# Side-chain changes in a minibinder against a DUF3365 domain

The target was a DUF3365 domain-containing protein from Myxococcia.

Target sequence, possibly a single domain: MNEAKWKAAGAEAVLPLKKSLKGALVSGLENGPVAAVSTCQVEAPKLADEASAGGVTVGRSSRKLRNPSNAAKSWMQPILDVYETDPERREPAVVAIDKNTVGYAEPIFMQPLCVTCHGANLPPDLQTKLDELYPTDQATGYAAGDFRGIFWAELPRN

Starting minibinder: GFGFGFNFFPYFNPFFTEEDIEEIYKKLKKYAEKYFKDKGIDLSEEEIEEYVFEMMMDLFALFEYVILQ

Here is the predicted structure of the unmutated complex.
């Protein structure tokens, strides 16, 4: 399999989903940061469906989901294992799913979280949402730069 | 860049470009200015910018969480 060809095709395939999620965040900021995040949360499945066309399917996945219905597919598991165990792996991955389909995955890494540096003065609704999703007693699951999940595509070979 | 040398954002999270970060920063700054004005709190430009930077980091963390749900 020509890895460079399929990595380029995969990156191109996931790019519209990435752009639409960013657009939803930016547009939602008209009503503040919590509204922006909530809009993205609600819209993400629809945006993934809209980005899937022409036999190409795209989405997001991770192993640490609260909703198990979004669990990673079997072809993704070895890729997730590599990203979870190799701190130097930053490049996307491609695999032959079968004779007709190539799987593409690219990693998402945790952004630095500076809540402990300056968190005392945040707007109350943002602080509440942050505490809900990242409680200080449960910060042990993530650190800045940690592997979080993948954007993925399933690409027809023909 | 928006003048703070935050080039590490593309390194830690290639999802957001510098243009994305600048646009998000501007929107959050506008939100924060209104928030403090409504509360009658007078912050210096430097204090607002520090507050907005922290708020932007929290926004990115929340965003990354929700898109993987």
């Amino acid at each position: 399999m020509n890895e460079a060809k399929w990595k380029a095709a995969g990156a191109e395939a996931v790019l519209p989903l990435k752009k639409s999620l960013k657009g939803a965040l930016v547009s939602g900021l008209e009503n503040g940061p919590v509204a922006a995040v909530s809009t993205c949360q609600v819209e993400a499945p629809k945006l993934a469906d809209e980005a899937s066309a022409g036999g190409v399917t795209v989405g997001r996945s991770s192993r640490k989901l609260r909703n198990p219905s979004n669990a990673a597919k079997s072809w993704m598991q070895p890729i997730l294992d590599v990203y979870e165990t190799d701190p130097e792996r930053r490049e996307p991955a491609v695999v032959a799913i079968d004779k007709n389909t190539v799987g593409y995955a690219e990693p998402i890494f945790m952004q630095p979280l500076c809540v402990t540096c300056h968190g005392a003065n945040l707007p109350p609704d943002l602080q509440t949402k942050l505490d809900e999703l990242y409680p200080t007693d449960q910060a042990t699951g993530y650190a800045a730069g940690d592997f979080r999940g993948i954007f993925w595509a399933e690409l027809p070979r023909n | 860049g928006f003048g703070f040398g935050f080039n590490f954002f593309p390194y830690f999270n290639p999802f957001f470009t510098e243009e994305d970060i600048e646009e998000i920063y501007k929107k959050l700054k506008k939100y924060a200015e209104k928030y403090f004005k409504d509360k009658g709190i007078d912050l210096s430009e430097e204090e607002i910018e520090e507050y907005v930077f922290e708020m932007m980091m929290d926004l990115f963390a929340l965003f990354e969480y929700v898109i993987l749900q």

All structures and effects described here were computed by comparing predicted interfaces, and none was measured.

## 1. Leucine at 54

The first variant had leucine in place of Glu54, which lay on the binder's second helix against the target's His118. It was expected to be a stronger binder and became the working design. The leucine rested on target Cys117, probably a better setting for a hydrophobic side chain than for a carboxylate, which is costly to shield from water.

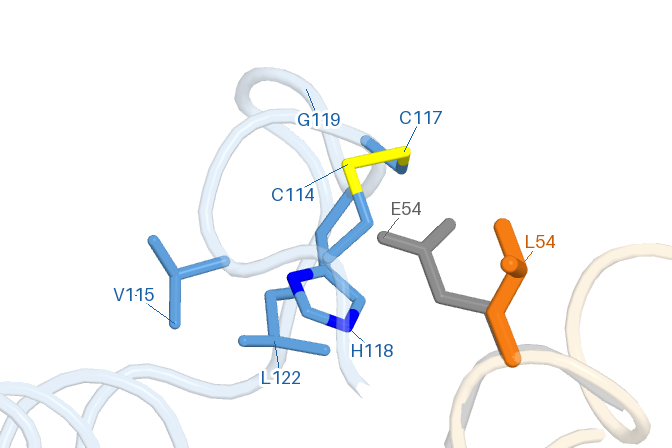
Leucine in place of Glu54 near target Cys117 and His118, with the old side chain gray, the new one orange and the target's residues blue. In every panel, a dashed line is a polar contact in that particular model; only those that persist from model to model count as bonds in the text.

## 2. Leucine at 69

At the binder's C-terminus, leucine went in place of Gln69, which touched target Leu65. This was predicted to weaken binding, so the glutamine stayed. The leucine met target Gln41 and Arg66 instead, polar neighbors that presumably had little to offer a hydrocarbon.

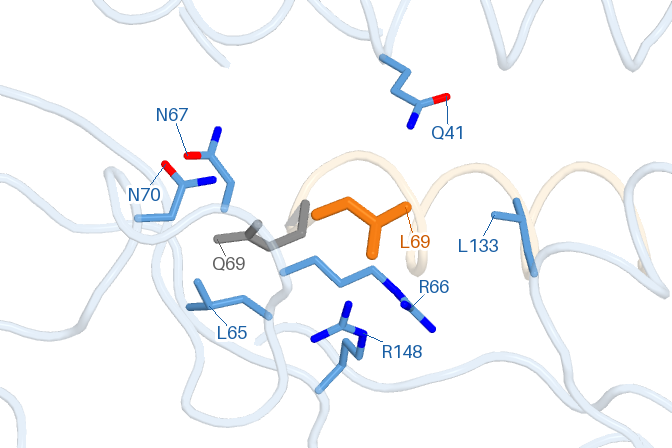
Leucine in place of Gln69, with target Gln41, Leu65 and Arg66.

## 3. Tyrosine at 62

Next came tyrosine in place of Leu62, a second-helix residue nestled among target Val37, Lys129, Leu130, Leu133 and Tyr134. The change was predicted to destabilize the complex severely and was dropped. The tyrosine kept only Leu130 and Tyr134, and the binder's Ala61, Tyr65 and Val66 also lost contacts. The ring seemed too large for the space.

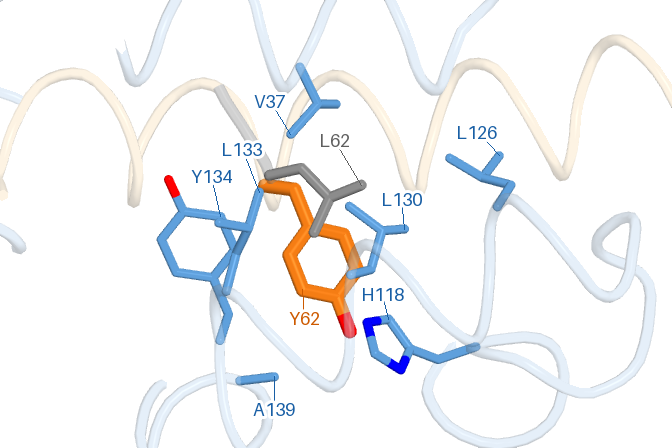
Tyrosine in place of Leu62, with target Val37, Leu130, Leu133 and Tyr134.

## 4. Phenylalanine at 62

The same largely hydrophobic pocket was offered phenylalanine in place of Leu62. This variant was expected to be a much weaker binder, and leucine remained. The ring reached target Val37, Leu133 and Tyr134, but the binder's Met55 and Asp58 came away from target Leu126 and Leu130. With both aromatics faring badly, ring size and shape were a likelier cause than tyrosine's hydroxyl.

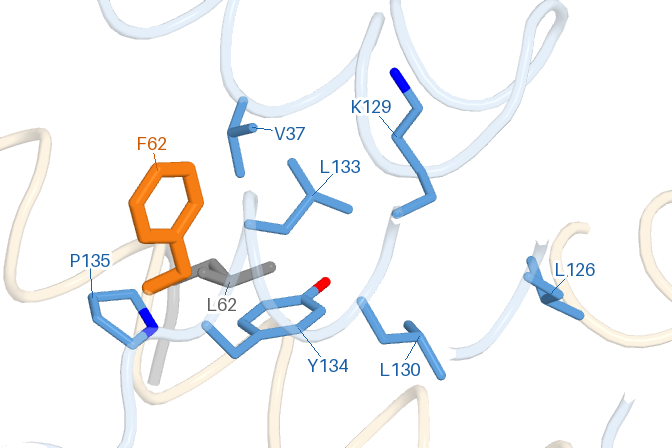
Phenylalanine in place of Leu62, with target Val37, Leu126, Leu130, Leu133 and Tyr134.

## 5. Isoleucine at 54

With isoleucine in place of Leu54, the residue against target Cys117 branched closer to the backbone. Predicted binding was essentially unchanged, and the working design kept leucine. The isoleucine touched both Cys117 and His118 of the target, suggesting that aliphatic character mattered more here than exact shape.

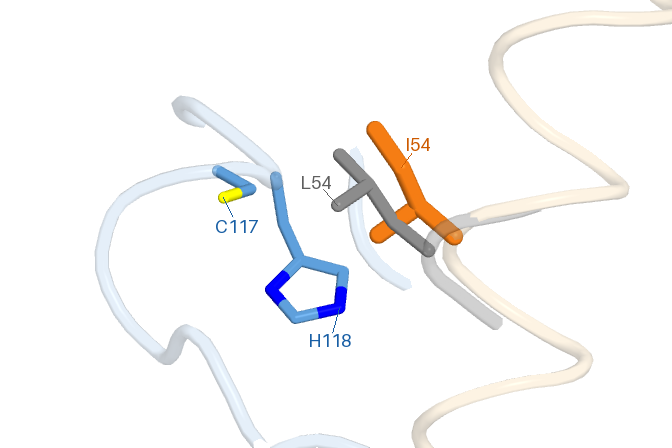
Isoleucine in place of Leu54, with target Cys117 and His118.

## 6. Phenylalanine at 13

In the binder's N-terminal loop, phenylalanine was put in place of Asn13, which lay against target Gln111. By the model, this variant was less likely to bind, and it was set aside. The new residue still touched Gln111 and added a backbone hydrogen bond to it. That did not explain the decline, though the ring may have lacked a hydrophobic partner.

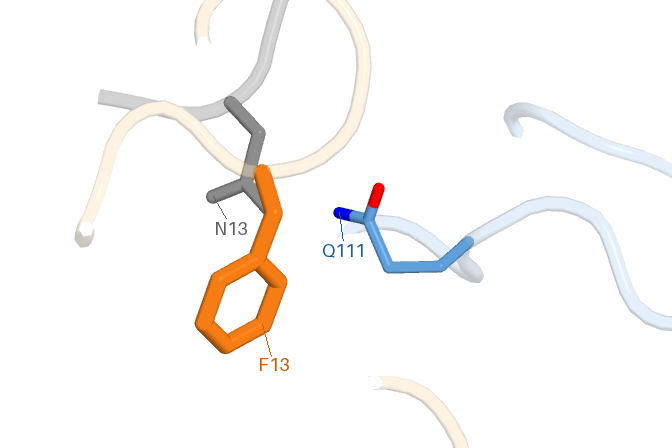
Phenylalanine in place of Asn13, with target Gln111.

## 7. Arginine at 66

Late in the second helix, arginine went in place of Val66, a neighbor of target Val37 and Gln41. The variant was expected to bind about equally well and was not adopted. Arginine kept both contacts and hydrogen-bonded to target Ser38, but the binder moved, and its first helix lost contacts with target Val26, Pro33 and Pro123. Gains and losses may have cancelled.

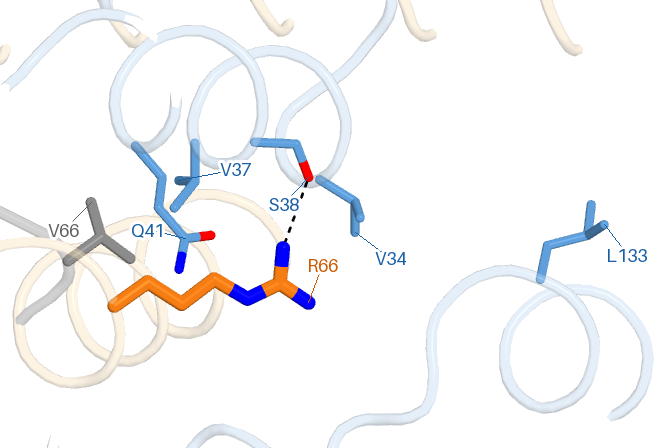
Arginine in place of Val66, with target Val37, Ser38 and Gln41.

## 8. Isoleucine at 57

This variant had isoleucine in place of Met57, which reached from the second helix to target Pro112 and Leu113. The change was predicted to diminish binding, so methionine was retained. The isoleucine only grazed Pro112, probably because a shorter, stiffer side chain could not span the gap to that loop.

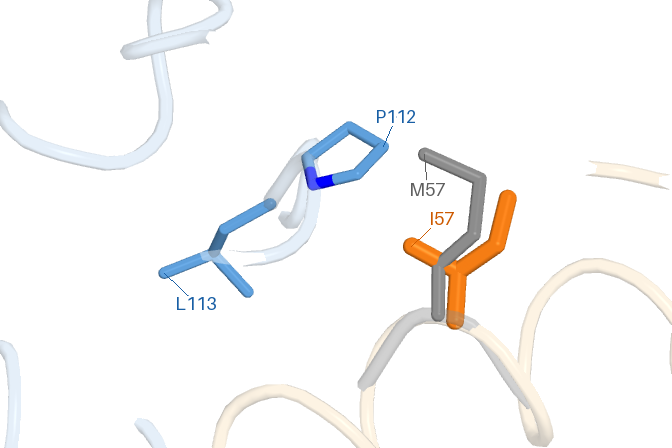
Isoleucine in place of Met57, with target Pro112 and Leu113.

## 9. Glutamate at 51

Glutamate was tried in place of Tyr51, a second-helix residue that lay along target Asn121, Leu122 and Pro123 and hydrogen-bonded to the backbone of the first two. The change was predicted to stabilize the complex and joined Leu54 in the working design. Glutamate gave up Leu122 and Pro123 but hydrogen-bonded to target His118 and Asn121. The donors in this loop apparently suited a carboxylate better than a phenol.

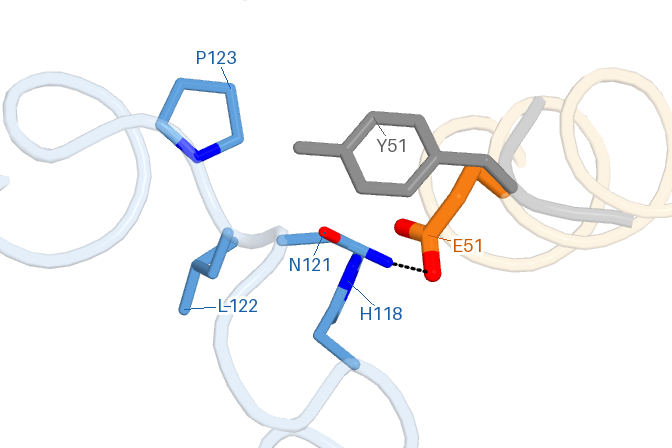
Glutamate in place of Tyr51, with target His118, Asn121, Leu122 and Pro123.

## 10. Glutamine at 64

Glutamine in place of Glu64 removed a charge from a second-helix residue that touched target Ile108 and Gln111 and hydrogen-bonded to the latter's backbone. The result was expected to be a weaker binder and was discarded. The amide bonded to the backbone of target Phe109 and Gln111, while the binder's Glu51 lost its bond to target His118. The charge itself may have mattered, with target Arg148 close by.

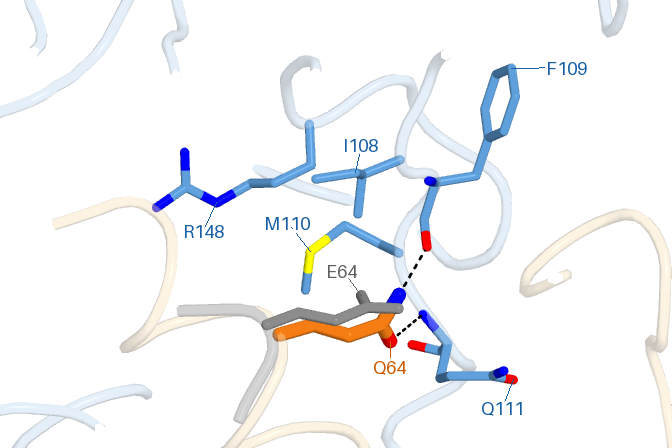
Glutamine in place of Glu64, with target Ile108, Phe109, Gln111 and Arg148.

## 11. Isoleucine at 35

On the binder's first helix, isoleucine went in place of Tyr35, which rested on target Pro123. The variant was far less likely to bind, by the model, and tyrosine stayed. Isoleucine found no lasting partner, the binder repositioned, and its Phe8 and Phe12 left target Pro112. Aromatic rings stack well on proline, and this one may have anchored the edge of the interface.

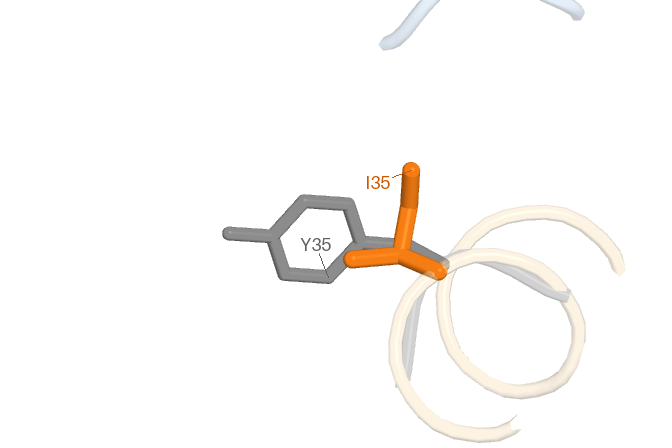
Isoleucine in place of Tyr35, with the old binder laid onto the new pose and no target residue near enough to draw.

## 12. Arginine at 65

Then came arginine in place of Tyr65, a second-helix residue that hydrogen-bonded to target Arg66 and touched Leu133 and Tyr134. This was predicted to boost binding and was carried forward with Glu51 and Leu54. The arginine kept those neighbors but lost the hydrogen bond and set its charge near that of Arg66, so local contacts did not explain the gain. It may have come from the binder's loop, where Phe15 formed a backbone hydrogen bond with target Phe109 and Phe16 reached target Met110.

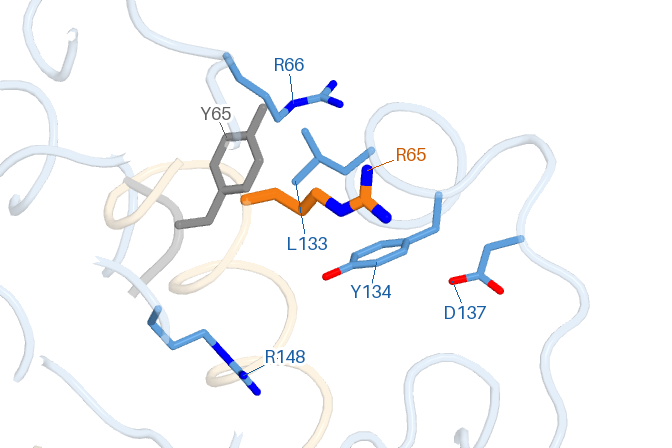
Arginine in place of Tyr65, with target Arg66, Leu133 and Tyr134.

## 13. Arginine at 23

Arginine in place of Glu23 reversed the charge of a first-helix residue touching target Val26. The change was predicted to weaken binding greatly and was not kept. The Val26 contact survived, but the binder sat differently, with its Leu28 and Tyr31 parting from target Pro33. Repulsion from target Lys22 or binder Lys27 was conceivable, though the contacts did not establish a cause.

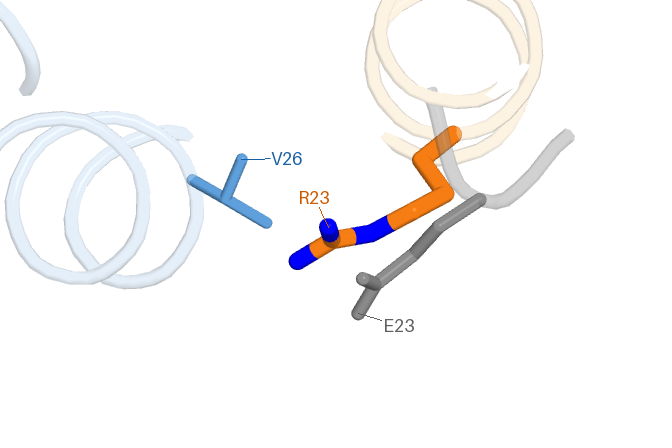
Arginine in place of Glu23, with target Val26.

## 14. Tryptophan at 31

Further along that helix, tryptophan went in place of Tyr31, which covered target Asn31, Gly32 and Pro33. The predicted stability of the complex hardly changed, and tyrosine was retained. The indole kept these contacts and reached target Pro123, while the binder's Tyr35 lost target Pro124. This surface seemed to accept either ring.

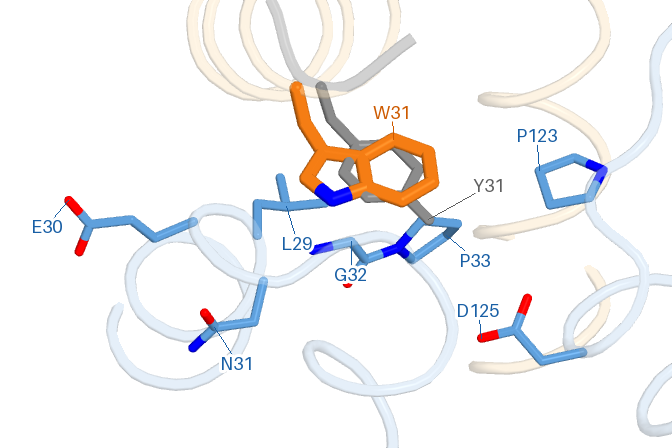
Tryptophan in place of Tyr31, with target Asn31, Gly32, Pro33 and Pro123.

## 15. Tryptophan at 17

Just ahead of the first helix, tryptophan was put in place of Thr17, which only brushed target Lys22. This was predicted to destabilize the complex, so threonine stayed. The indole lay on target Lys22 and Leu25, but the binder shifted, and its Phe15 lost both its contact with target Lys18 and its backbone hydrogen bond to Lys22. The added bulk probably displaced a loop that already fitted.

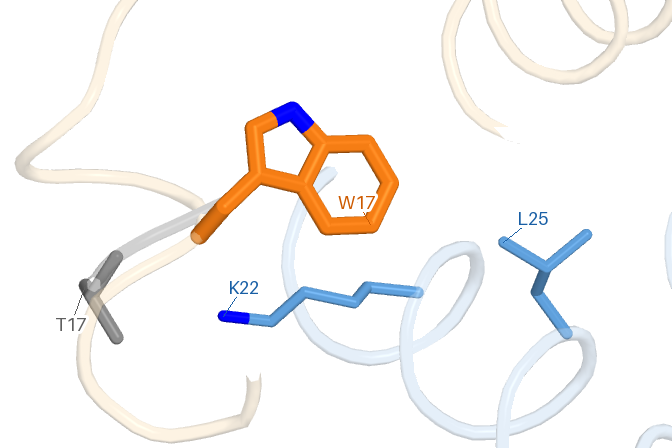
Tryptophan in place of Thr17, with target Lys22 and Leu25 and the old binder laid onto the new pose.

## 16. Valine at 68

At the end of the second helix, valine went in place of Leu68, which sat against target Ile108, Met110 and Arg148. A weaker binder was expected from this change, and it was dropped. Valine made only glancing contacts, and the binder's Phe15 lost its backbone bond to target Phe109. The side chain was probably too short to fill the site.

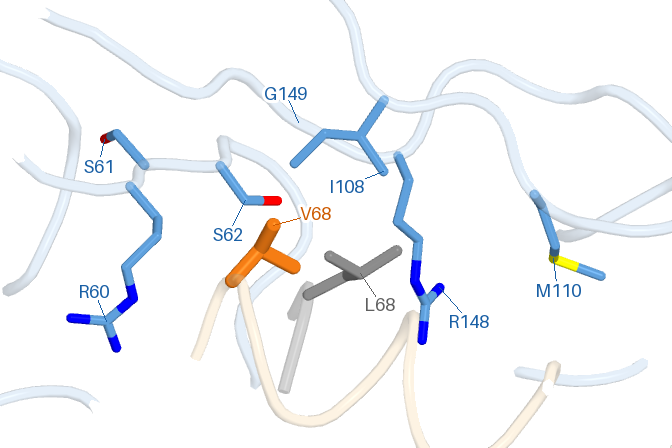
Valine in place of Leu68, with target Ile108, Met110 and Arg148.

## 17. Valine at 58

In mid-helix, valine was tried in place of Asp58, which hydrogen-bonded to target His118 and touched Leu126 and Leu130. The change was predicted to diminish binding, and aspartate remained. Valine kept both leucines and added target Cys117, but could not bond to the histidine. That polar link was apparently worth more than the extra hydrophobic contact.

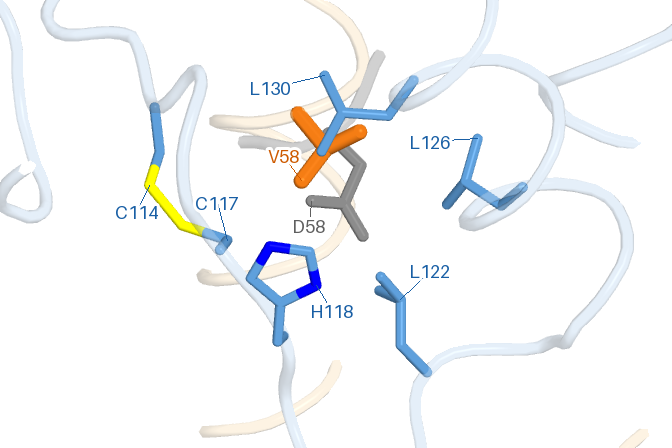
Valine in place of Asp58, with target Cys117, His118, Leu126 and Leu130.

## The resulting design

The best design was variant 12, carrying Glu51, Leu54 and Arg65. It was expected to be a much stronger binder than the starting design, and its interface was predicted with confidence.

Final sequence: GFGFGFNFFPYFNPFFTEEDIEEIYKKLKKYAEKYFKDKGIDLSEEEIEEEVFLMMMDLFALFERVILQ

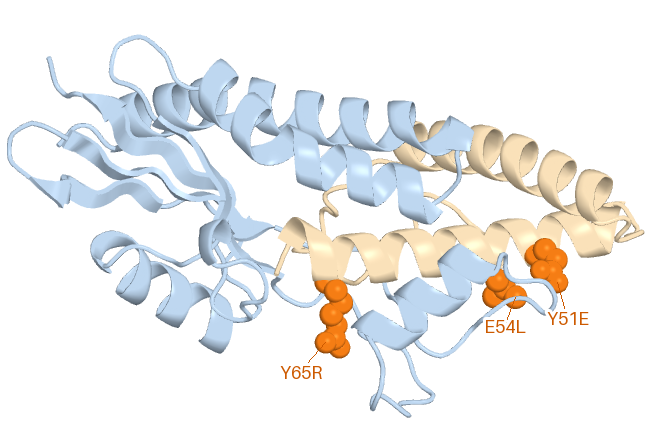
The final complex, with the target pale blue, the binder pale orange and the side chains that differ from the start as orange spheres.

## What the target wants

Along the binder's second helix, the predictions favored aliphatic side chains sized to their sites: leucine or isoleucine at 54 against target Cys117, methionine at 57, and leucine at 62 and 68. Between them they favored carboxylates, with Glu51 bonding to the target loop around Asn121, Asp58 to His118, and Glu64 forming a salt bridge with Arg148 in the final model. Arginine was preferred to tyrosine at 65, for unclear reasons, and glutamine to leucine at 69.

On the first helix, they favored aromatic rings at 31 and 35, over target Pro33 and Pro123, and glutamate over arginine at 23. Binder Phe15, Phe16, Leu59 and Phe63 lay against the target helix bearing Lys22 and Leu25, but were never varied.

The changes to avoid, by these predictions, were above all a ring at 62, loss of the ring at 35 and charge reversal at 23. Shorter side chains at 57 and 68, neutral replacements at 58 and 64, and bulky aromatics at loop positions 13 and 17 were also disfavored.